Side-chain swaps in a nanobody against Muts2 protein

The starting design is a nanobody of 115 residues, modelled against a helical face of its target, Muts2 protein. Every structure and outcome here is a computer prediction, and none has been measured.

The target sequence is: MASASMSPLMAMRFSGVNKTVTSEDPQKAKREAAKKIYQDAQEHVARAETIIEKALIDLKRLKEDPLDSKEAGSEELRKAITRDTEIIIGLMEAGREGYRQRCSQAEFNYRQAGGVIAPDGTLP

The starting nanobody sequence is: QVQLQESGGGLVQPGGSLRLSCAASGSISGIRSMGWYRQPPGKQREWVATIVAGDIAVYADSVKGRFAISRDNAKNTVYLQMNDLKPEDTAVYYCNAKERGSESWGQGTQVTVSS

Predicted structure:
Amino acid sequence: MASASMSPLMAMRFSGVNKTVTSEDPQKAKREAAKKIYQDAQEHVARAETIIEKALIDLKRLKEDPLDSKEAGSEELRKAITRDTEIIIGLMEAGREGYRQRCSQAEFNYRQAGGVIAPDGTLP
Amino acid sequence: QVQLQESGGGLVQPGGSLRLSCAASGSISGIRSMGWYRQPPGKQREWVATIVAGDIAVYADSVKGRFAISRDNAKNTVYLQMNDLKPEDTAVYYCNAKERGSESWGQGTQVTVSS
């Protein structure tokens, strides 16, 4: 009877019934797997958002601030750096969309496995 | 901010092909990326493909090898060639453009893949 929060009779009945119905929730492992995939993909989204934000600031400066025009070829260099920066931002944004899609699929899988999304959007 | 209009949607049999167009109201040469998204019935909108500056294309896994995105800067138009269409490709397809500090969306075009 030590530490039991219920009567000894109830504990024995639950123990016996639990052993007779020995299956654990078969969907729990699926929910935990979906949650892990969601968390991993969300981390990639967050990192991409930080990188994209910084790169957008750099792009704005390139388009607004003049380069030193004393050197030959400085306008060509500015155009090349601007184009490369635009390509990198676009690729990072597309990659973020791929991870967002993984988040959405994982959330769907979590619900299919009996999960309920918390009001704050987390997968408890 | 550019305005976008999609066209080319319709009804097609499984295994068929369809080409979507997205016409822009102004020059697209200064836009860093344009792309396609879709919203299947009863589901959230999902990313399909993006074309970035330098004409580099990136695709969602579900359409890779079947869809091809391209653009024609002279016509201010982006295309989505869709081959080997499947019923799960049924959705409203939206065009998207990312400019400096803003994002533009079209009104969408319906694609239905059904026997």

Numbering is sequential along each chain and follows no antibody scheme. In the binder's CDR1 loop, R32 lies against target E86 and I89 and forms a salt bridge with E93. In CDR2, V52 covers target G90, while T50 and V58 meet target A94. In CDR3, K98 touches target E93 and R100 sits beside target K63. Framework residues Y37 and W47 rest on target E97, and W47 also covers target G98 and makes a backbone hydrogen bond to Q101.

Would a variant with the swaps R32H and G54E be a stronger or a weaker candidate for binding the target? Much weaker, the prediction says. Histidine is shorter than binder R32 and mostly uncharged, so it probably gives up the salt bridge to target E93. G54E adds an acid where the binder only grazed target R83 and I87. The variant cannot be placed reliably, and either swap could be responsible.

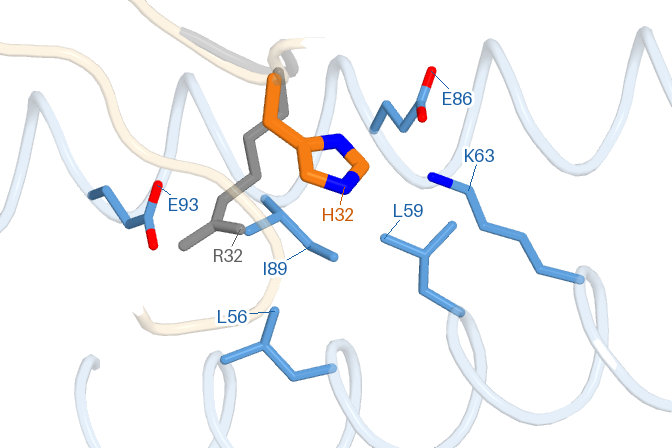
R32H is overlaid on the earlier pose, with the old side chain gray, the new one orange and target residues, including E86, I89 and E93, blue. These views use one predicted model apiece and draw its polar contacts as dashes; a bond that most other predictions lack is treated as absent in the text.

In what direction, if any, would R100W move binding? Downward, as modelled. Binder R100 sits close to another positive charge, target K63. Tryptophan removes that pairing, lies against target L59 and K60, and hydrogen bonds to the backbone of L56. These contacts look favorable and do not explain the loss. The starting design stays.

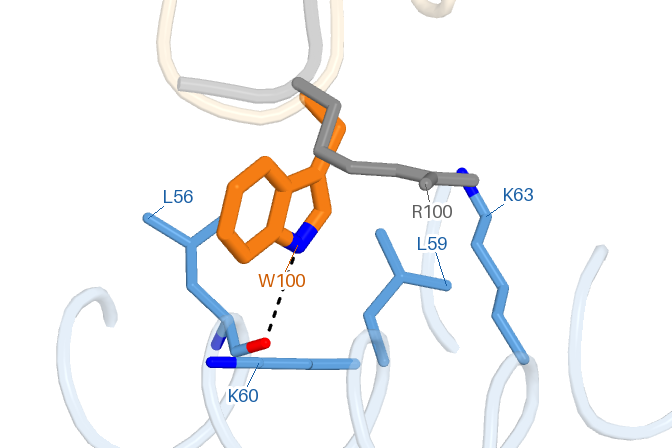
R100W is shown with target L56, L59, K60 and K63.

Does combining R32Y with A53K hurt or help binding? It is predicted to help. Binder Y32 trades the salt bridge to target E93 for a hydrogen bond, keeps I89 and reaches the target's I52 and L56. Binder K53 comes near the like charge of target K63, and binder K98 stops packing against E93. An aromatic ring among hydrophobic side chains is a plausible source of the gain, though the trial does not separate the swaps. Both enter the best design so far.

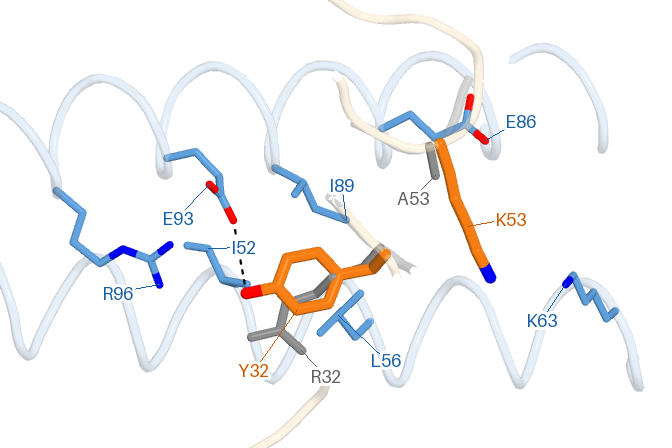
R32Y and A53K are shown near target I52, L56, K63, I89 and E93, with the old binder overlaid on the new pose.

Relative to the best design so far, is the T50P variant a tighter or a looser binder? Far looser, by prediction. Binder T50 only brushes target E93. In the variant, both P50 and K98 press against that glutamate, but Y32 loses its hydrogen bond to it, and binder E103 approaches the like charge of target E97. Proline lacks a backbone NH and may distort the strand that supports CDR2.

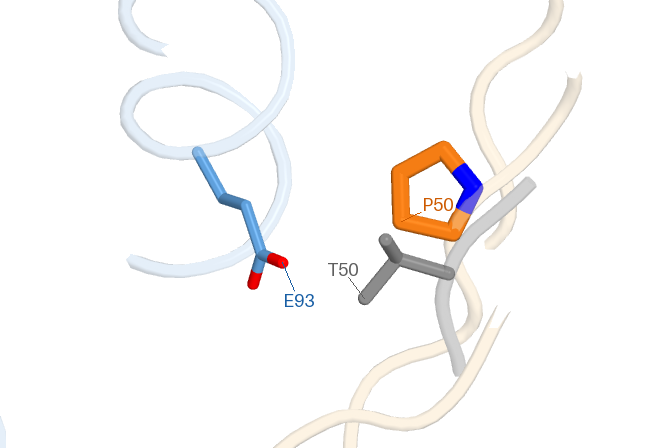
T50P is shown beside target E93.

Would T50R, G54K and V58T together make a stronger or a weaker candidate? A much weaker one is predicted, with no dependable bound structure. Binder V58 had rested on target G90 and A94, a nonpolar patch that may suit threonine less well. A long arginine at binder position 50 could also crowd the interface, but no single swap can be blamed.

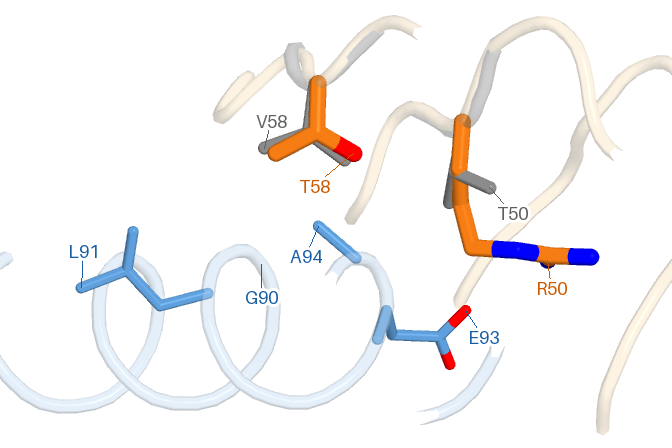
V58T and T50R are overlaid on the earlier pose near target G90, L91, E93 and A94.

Which way, if at all, would Y32T, V52T and I56V move binding? Sharply downward, in the model. Binder T32 still hydrogen bonds to target E93 and touches E86 and I89, but no longer reaches the target's I52 and L56. Binder residue 52 moves from target I89 to G90 and L91, and binder residue 56 from E86 and I87 to L91. Binder K98 gains packing on target E93 and E97. All three swaps shed nonpolar surface, which may explain the loss.

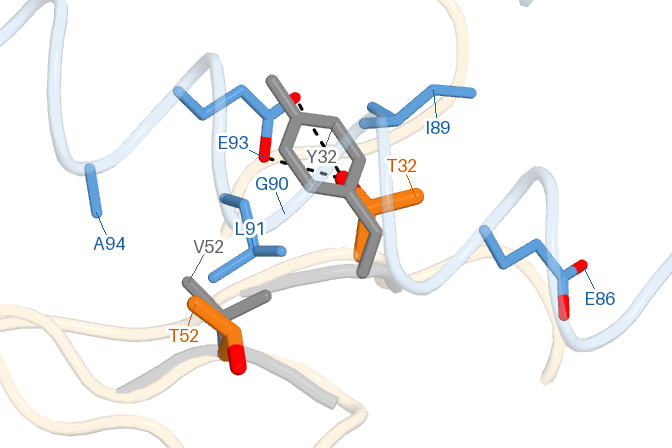
Y32T and V52T are shown near target E86, I89, G90, L91 and E93, with the old binder overlaid on the new pose.

Does the pair I28T and E99R hurt or help? It hurts predicted binding. Neither binder position holds a lasting contact with the target before or after, and binder K98 gains packing on target E93, so the contacts offer no explanation. Reversing a charge within CDR3 might affect the loop indirectly.

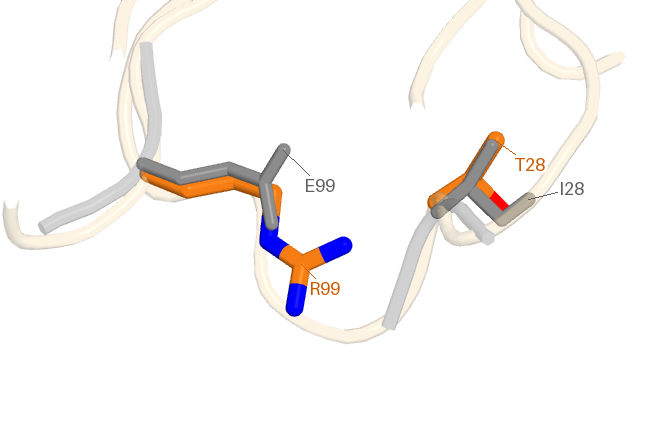
I28T and E99R are shown, with no target residue close enough to draw.

Is the variant with I56V and K98R a tighter or a looser binder than the best design so far? Looser, as computed, and its pose shifts. Binder V56 touches target E86 and I87 just as isoleucine did. Binder R98 keeps the salt bridge to target E93, but stops packing against R96 and lies near the positive charges of both R96 and R100 of the target. Added repulsion is a possible cause, although K98R is not tested alone.

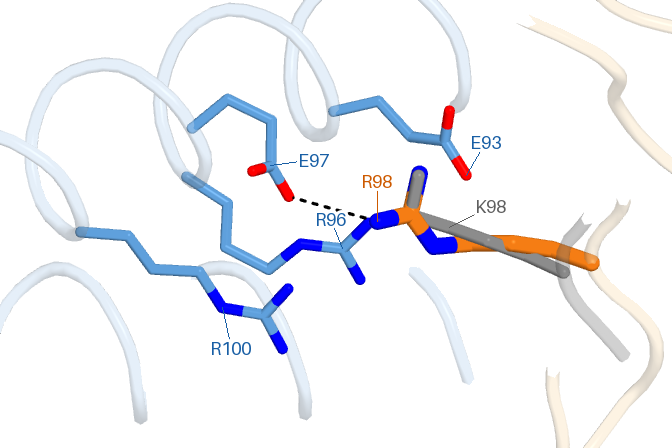
K98R is shown with target E93, R96, E97 and R100.

Would S33N, T50H and V58M give a stronger or a weaker candidate? Far weaker, according to the model, which finds no convincing placement. Binder S33 and T50 had skimmed target E93, while V58 covered target G90 and A94. Each replacement is larger, so together they may overfill the space against the helix.

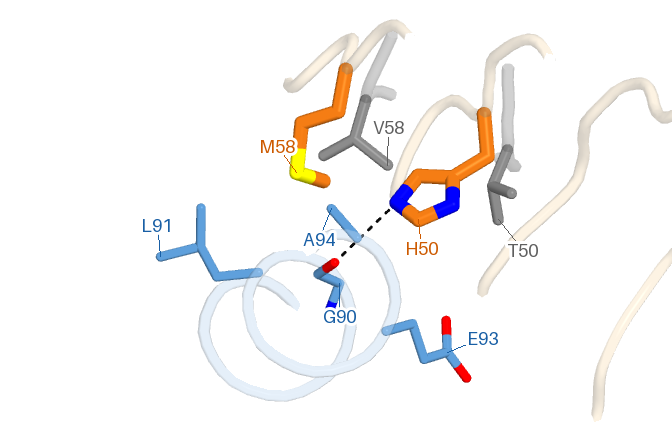
V58M and T50H are shown with target G90, L91, E93 and A94.

In what direction would Y32N with I56L move binding? Steeply downward, by prediction, leaving the pose uncertain. Asparagine can form hydrogen bonds but probably cannot replace the ring of binder Y32 against target I52, L56 and I89. This would fit the earlier loss involving Y32T. The leucine also reshapes a binder side chain that lay on target E86 and I87, and may share the blame.

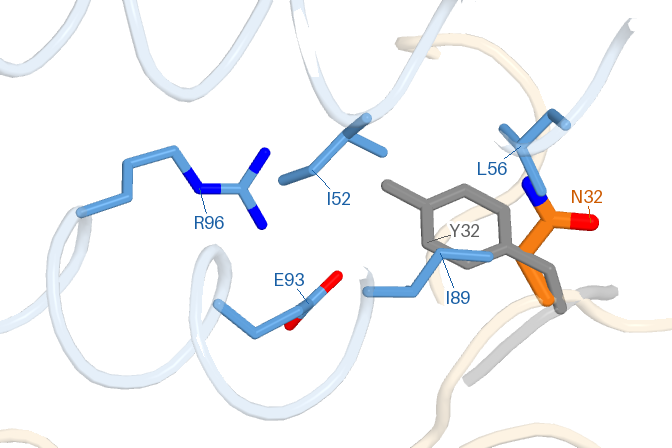
Y32N is overlaid on the earlier pose near target I52, L56, I89 and E93.

Do S33N and G54S together hurt or help? They hurt predicted binding greatly, and no reliable pose emerges. Binder S33 had only a glancing contact with target E93, as did G54 with target R83 and E86, so lost contacts explain little. These sites may lack room, or the CDR2 turn may need the backbone freedom of glycine.

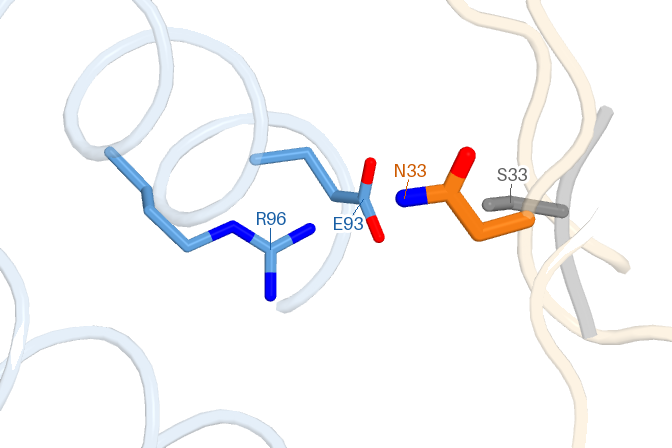
S33N is overlaid on the earlier pose beside target E93 and R96.

Compared with the best design so far, does the A57P variant bind more tightly or more loosely? More tightly, in the model. Neither alanine nor proline here keeps a contact with the target, but binder V52 gains packing on target L91, and binder K53 on target I87. Proline restricts the backbone and may hold CDR2 in a shape that presents these neighbors better. A57P joins R32Y and A53K in the best design so far.

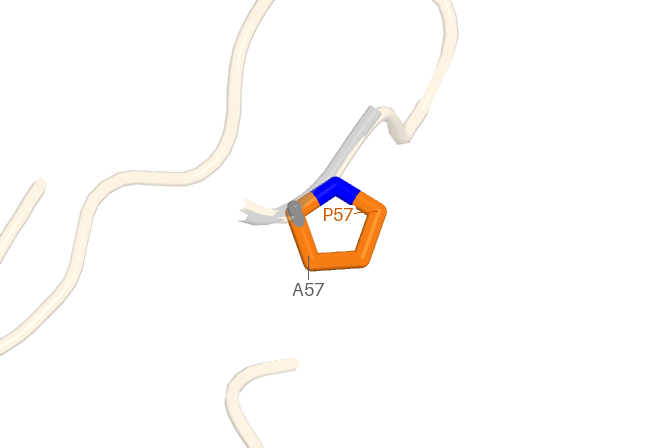
A57P is shown with the old binder overlaid on the new pose and no target residue near enough to draw.

Would K53S, K98R and G101F make a stronger or a weaker candidate? A much weaker one is predicted, in a different pose. Binder K53 had lain along target R83 and I87 and formed a salt bridge with E86, whereas serine merely brushes L59 and E86. Binder R98 pairs with target E93 and E97 but sits near the target's R96 and R100, and binder F101 hardly reaches target E53. Losing the K53 contacts may matter, and an extra salt bridge elsewhere does not rescue the combination.

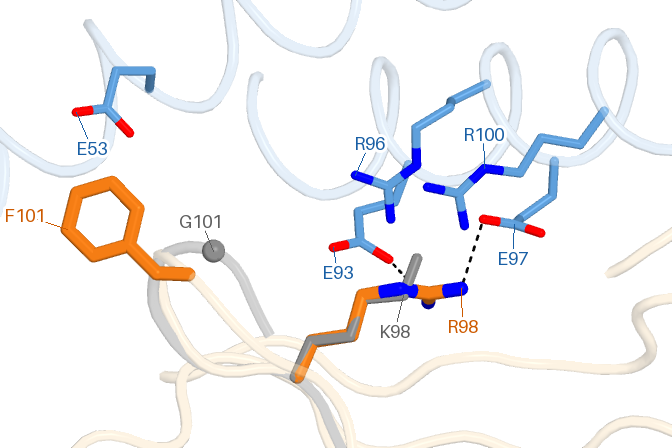
K98R and G101F are shown near target E53, E93, R96, E97 and R100, with the old binder overlaid on the new pose.

Which way, if any, would V52L and I56S move binding? Far downward, as computed. Binder V52 fits against target I87, G90 and L91, and leucine keeps only the latter two. Serine gives up the light touch of binder I56 on target I87 and L91. Binder T50 loses target A94 and K53 loses I87, although binder K98 and R100 gain packing on target E93 and L56, respectively. CDR2 seems to sit less snugly as a whole.

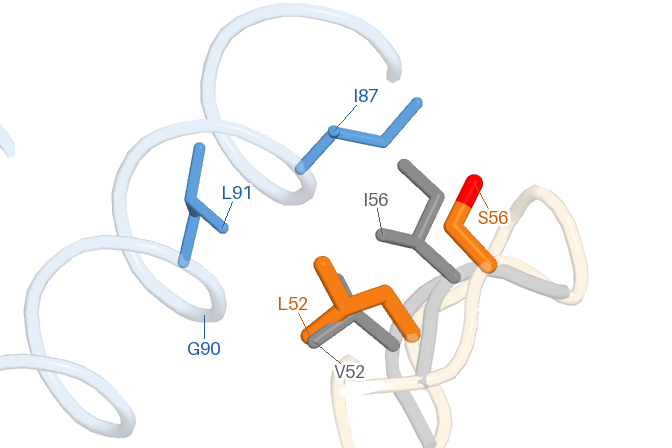
V52L and I56S are shown with target I87, G90 and L91.

Does I28T alone hurt or help? Neither; predicted binding is about the same, and the swap is not kept. Binder position 28 has no stable contact with the target as either residue. This points to E99R as the likelier cause of the loss when the two were paired, though that trial lacked A57P.

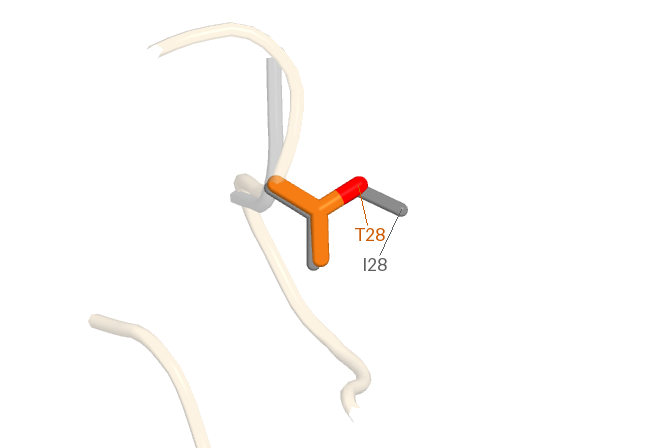
I28T is shown, with no target residue within drawing range.

Is the variant with K53Y and V58M tighter or looser than the best design so far? Much looser, by prediction, and it sits differently. Binder Y53 holds no steady contact, giving up lysine's salt bridge to target E86 and its packing on R83 and I87. Binder M58 meets target L91 where valine met A94. The lost charge pair, the longer side chain at 58, or both could unseat the loop.

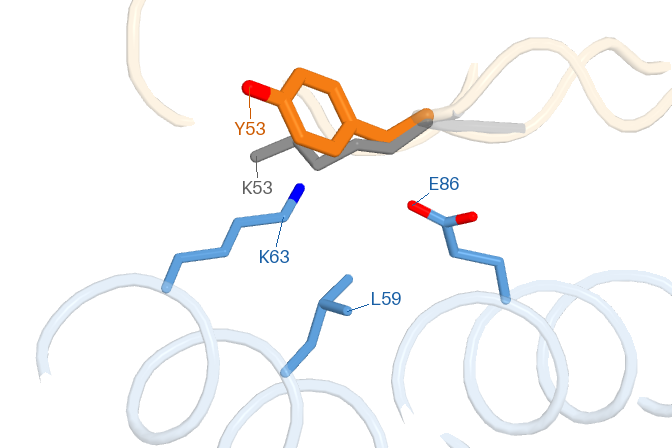
K53Y is shown near target L59, K63 and E86, with the old binder overlaid on the new pose.

Would T50L, I56N and K98H yield a stronger or a weaker candidate? Far weaker, the model suggests, without settling on a pose. Histidine is unlikely to preserve the salt bridge from binder K98 to target E93. Leucine adds bulk where binder T50 meets target A94, and asparagine puts a polar group by target I87 and L91. Any of these could contribute.

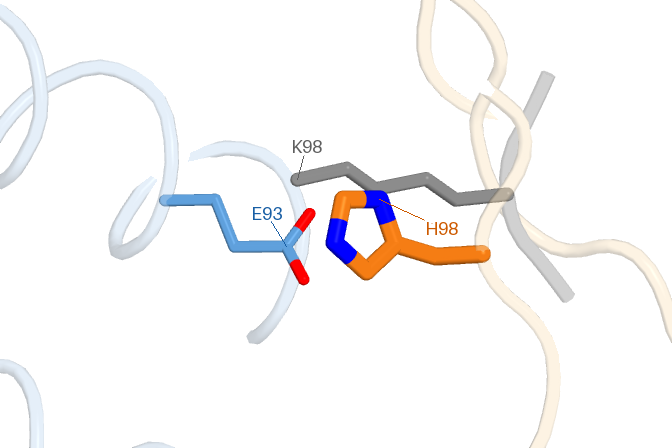
K98H is shown beside target E93.

In what direction would V52N, G54W and K98R move binding? A long way downward, as modelled, with no trustworthy placement. Asparagine seems a poor match for target I87, G90 and L91, the nonpolar seat of binder V52. Tryptophan brings great bulk to the turn near target R83. K98R has appeared in other losing variants, but always with other swaps, so its share is unknown.

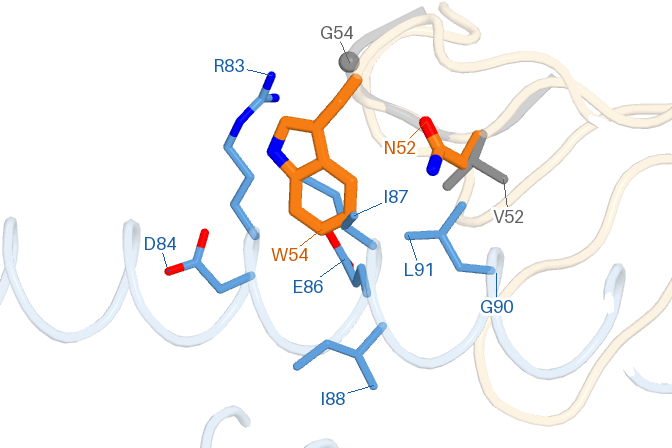
G54W and V52N are overlaid on the earlier pose near target R83, E86, I87, G90 and L91.

Do I28T, Y32W and R100L together hurt or help? They help predicted binding, and all three are kept. Binder W32 retains the hydrogen bond to target E93 and packing on E86, I89 and E93. It leaves G90 but adds target L56 and L59. Binder L100 rests on target L59 and K60 as arginine did, without bringing a positive charge to these lysine-bearing surroundings. Binder Y37 gains a hydrogen bond to target E97. Since T28 makes no lasting contact and was neutral alone, the gain probably comes from one or both of the other swaps.

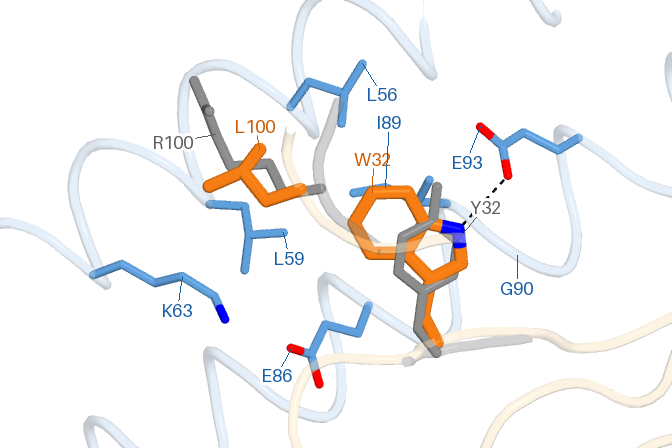
Y32W and R100L are shown with target L56, L59, K63, E86, I89 and E93.

This variant is the best design overall and is predicted to bind far better than the start, with a confidently modelled interface. It differs from the start by I28T, R32W, A53K, A57P and R100L.

Its sequence is: QVQLQESGGGLVQPGGSLRLSCAASGSTSGIWSMGWYRQPPGKQREWVATIVKGDIPVYADSVKGRFAISRDNAKNTVYLQMNDLKPEDTAVYYCNAKELGSESWGQGTQVTVSS

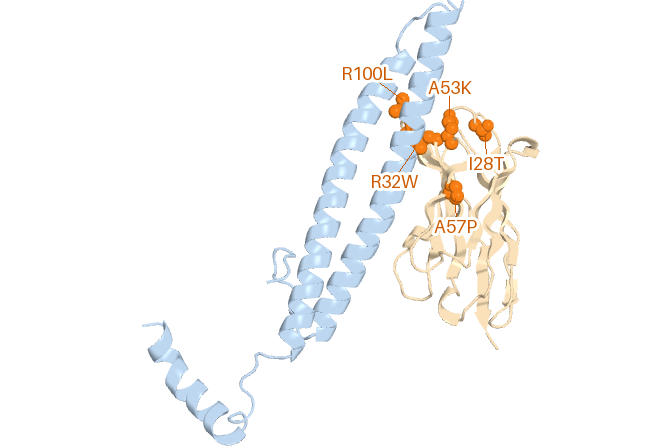
The whole final complex is shown with the target pale blue, the binder pale orange and the side chains that differ from the start as orange spheres.

Against this target, the predictions favor a binder that covers the nonpolar helix surfaces and pairs with the glutamates beside them. Binder position 32 does best with a large aromatic side chain that reaches target L56, L59 and I89 while hydrogen bonding to E93. Lysines at binder positions 53 and 98 supply salt bridges to target E86 and E93, and leucine at 100 suits target L59 and K60. Binder T50, V52, I56 and V58 provide compact, branched side chains for the patch formed by target I87, G90, L91 and A94, with proline at 57 apparently supporting them. In the framework, Y37 and W47 hold the region around target E97, and D61 forms a salt bridge with target R102.

The predictions disfavor proline at binder position 50 and tryptophan at 100, each tested alone. On the less certain evidence of combined swaps, they also disfavor small polar residues at 32, larger residues at 33, 50, 54 and 58, polar residues at 52 and 56, arginine at 99, and replacing either K53 or K98.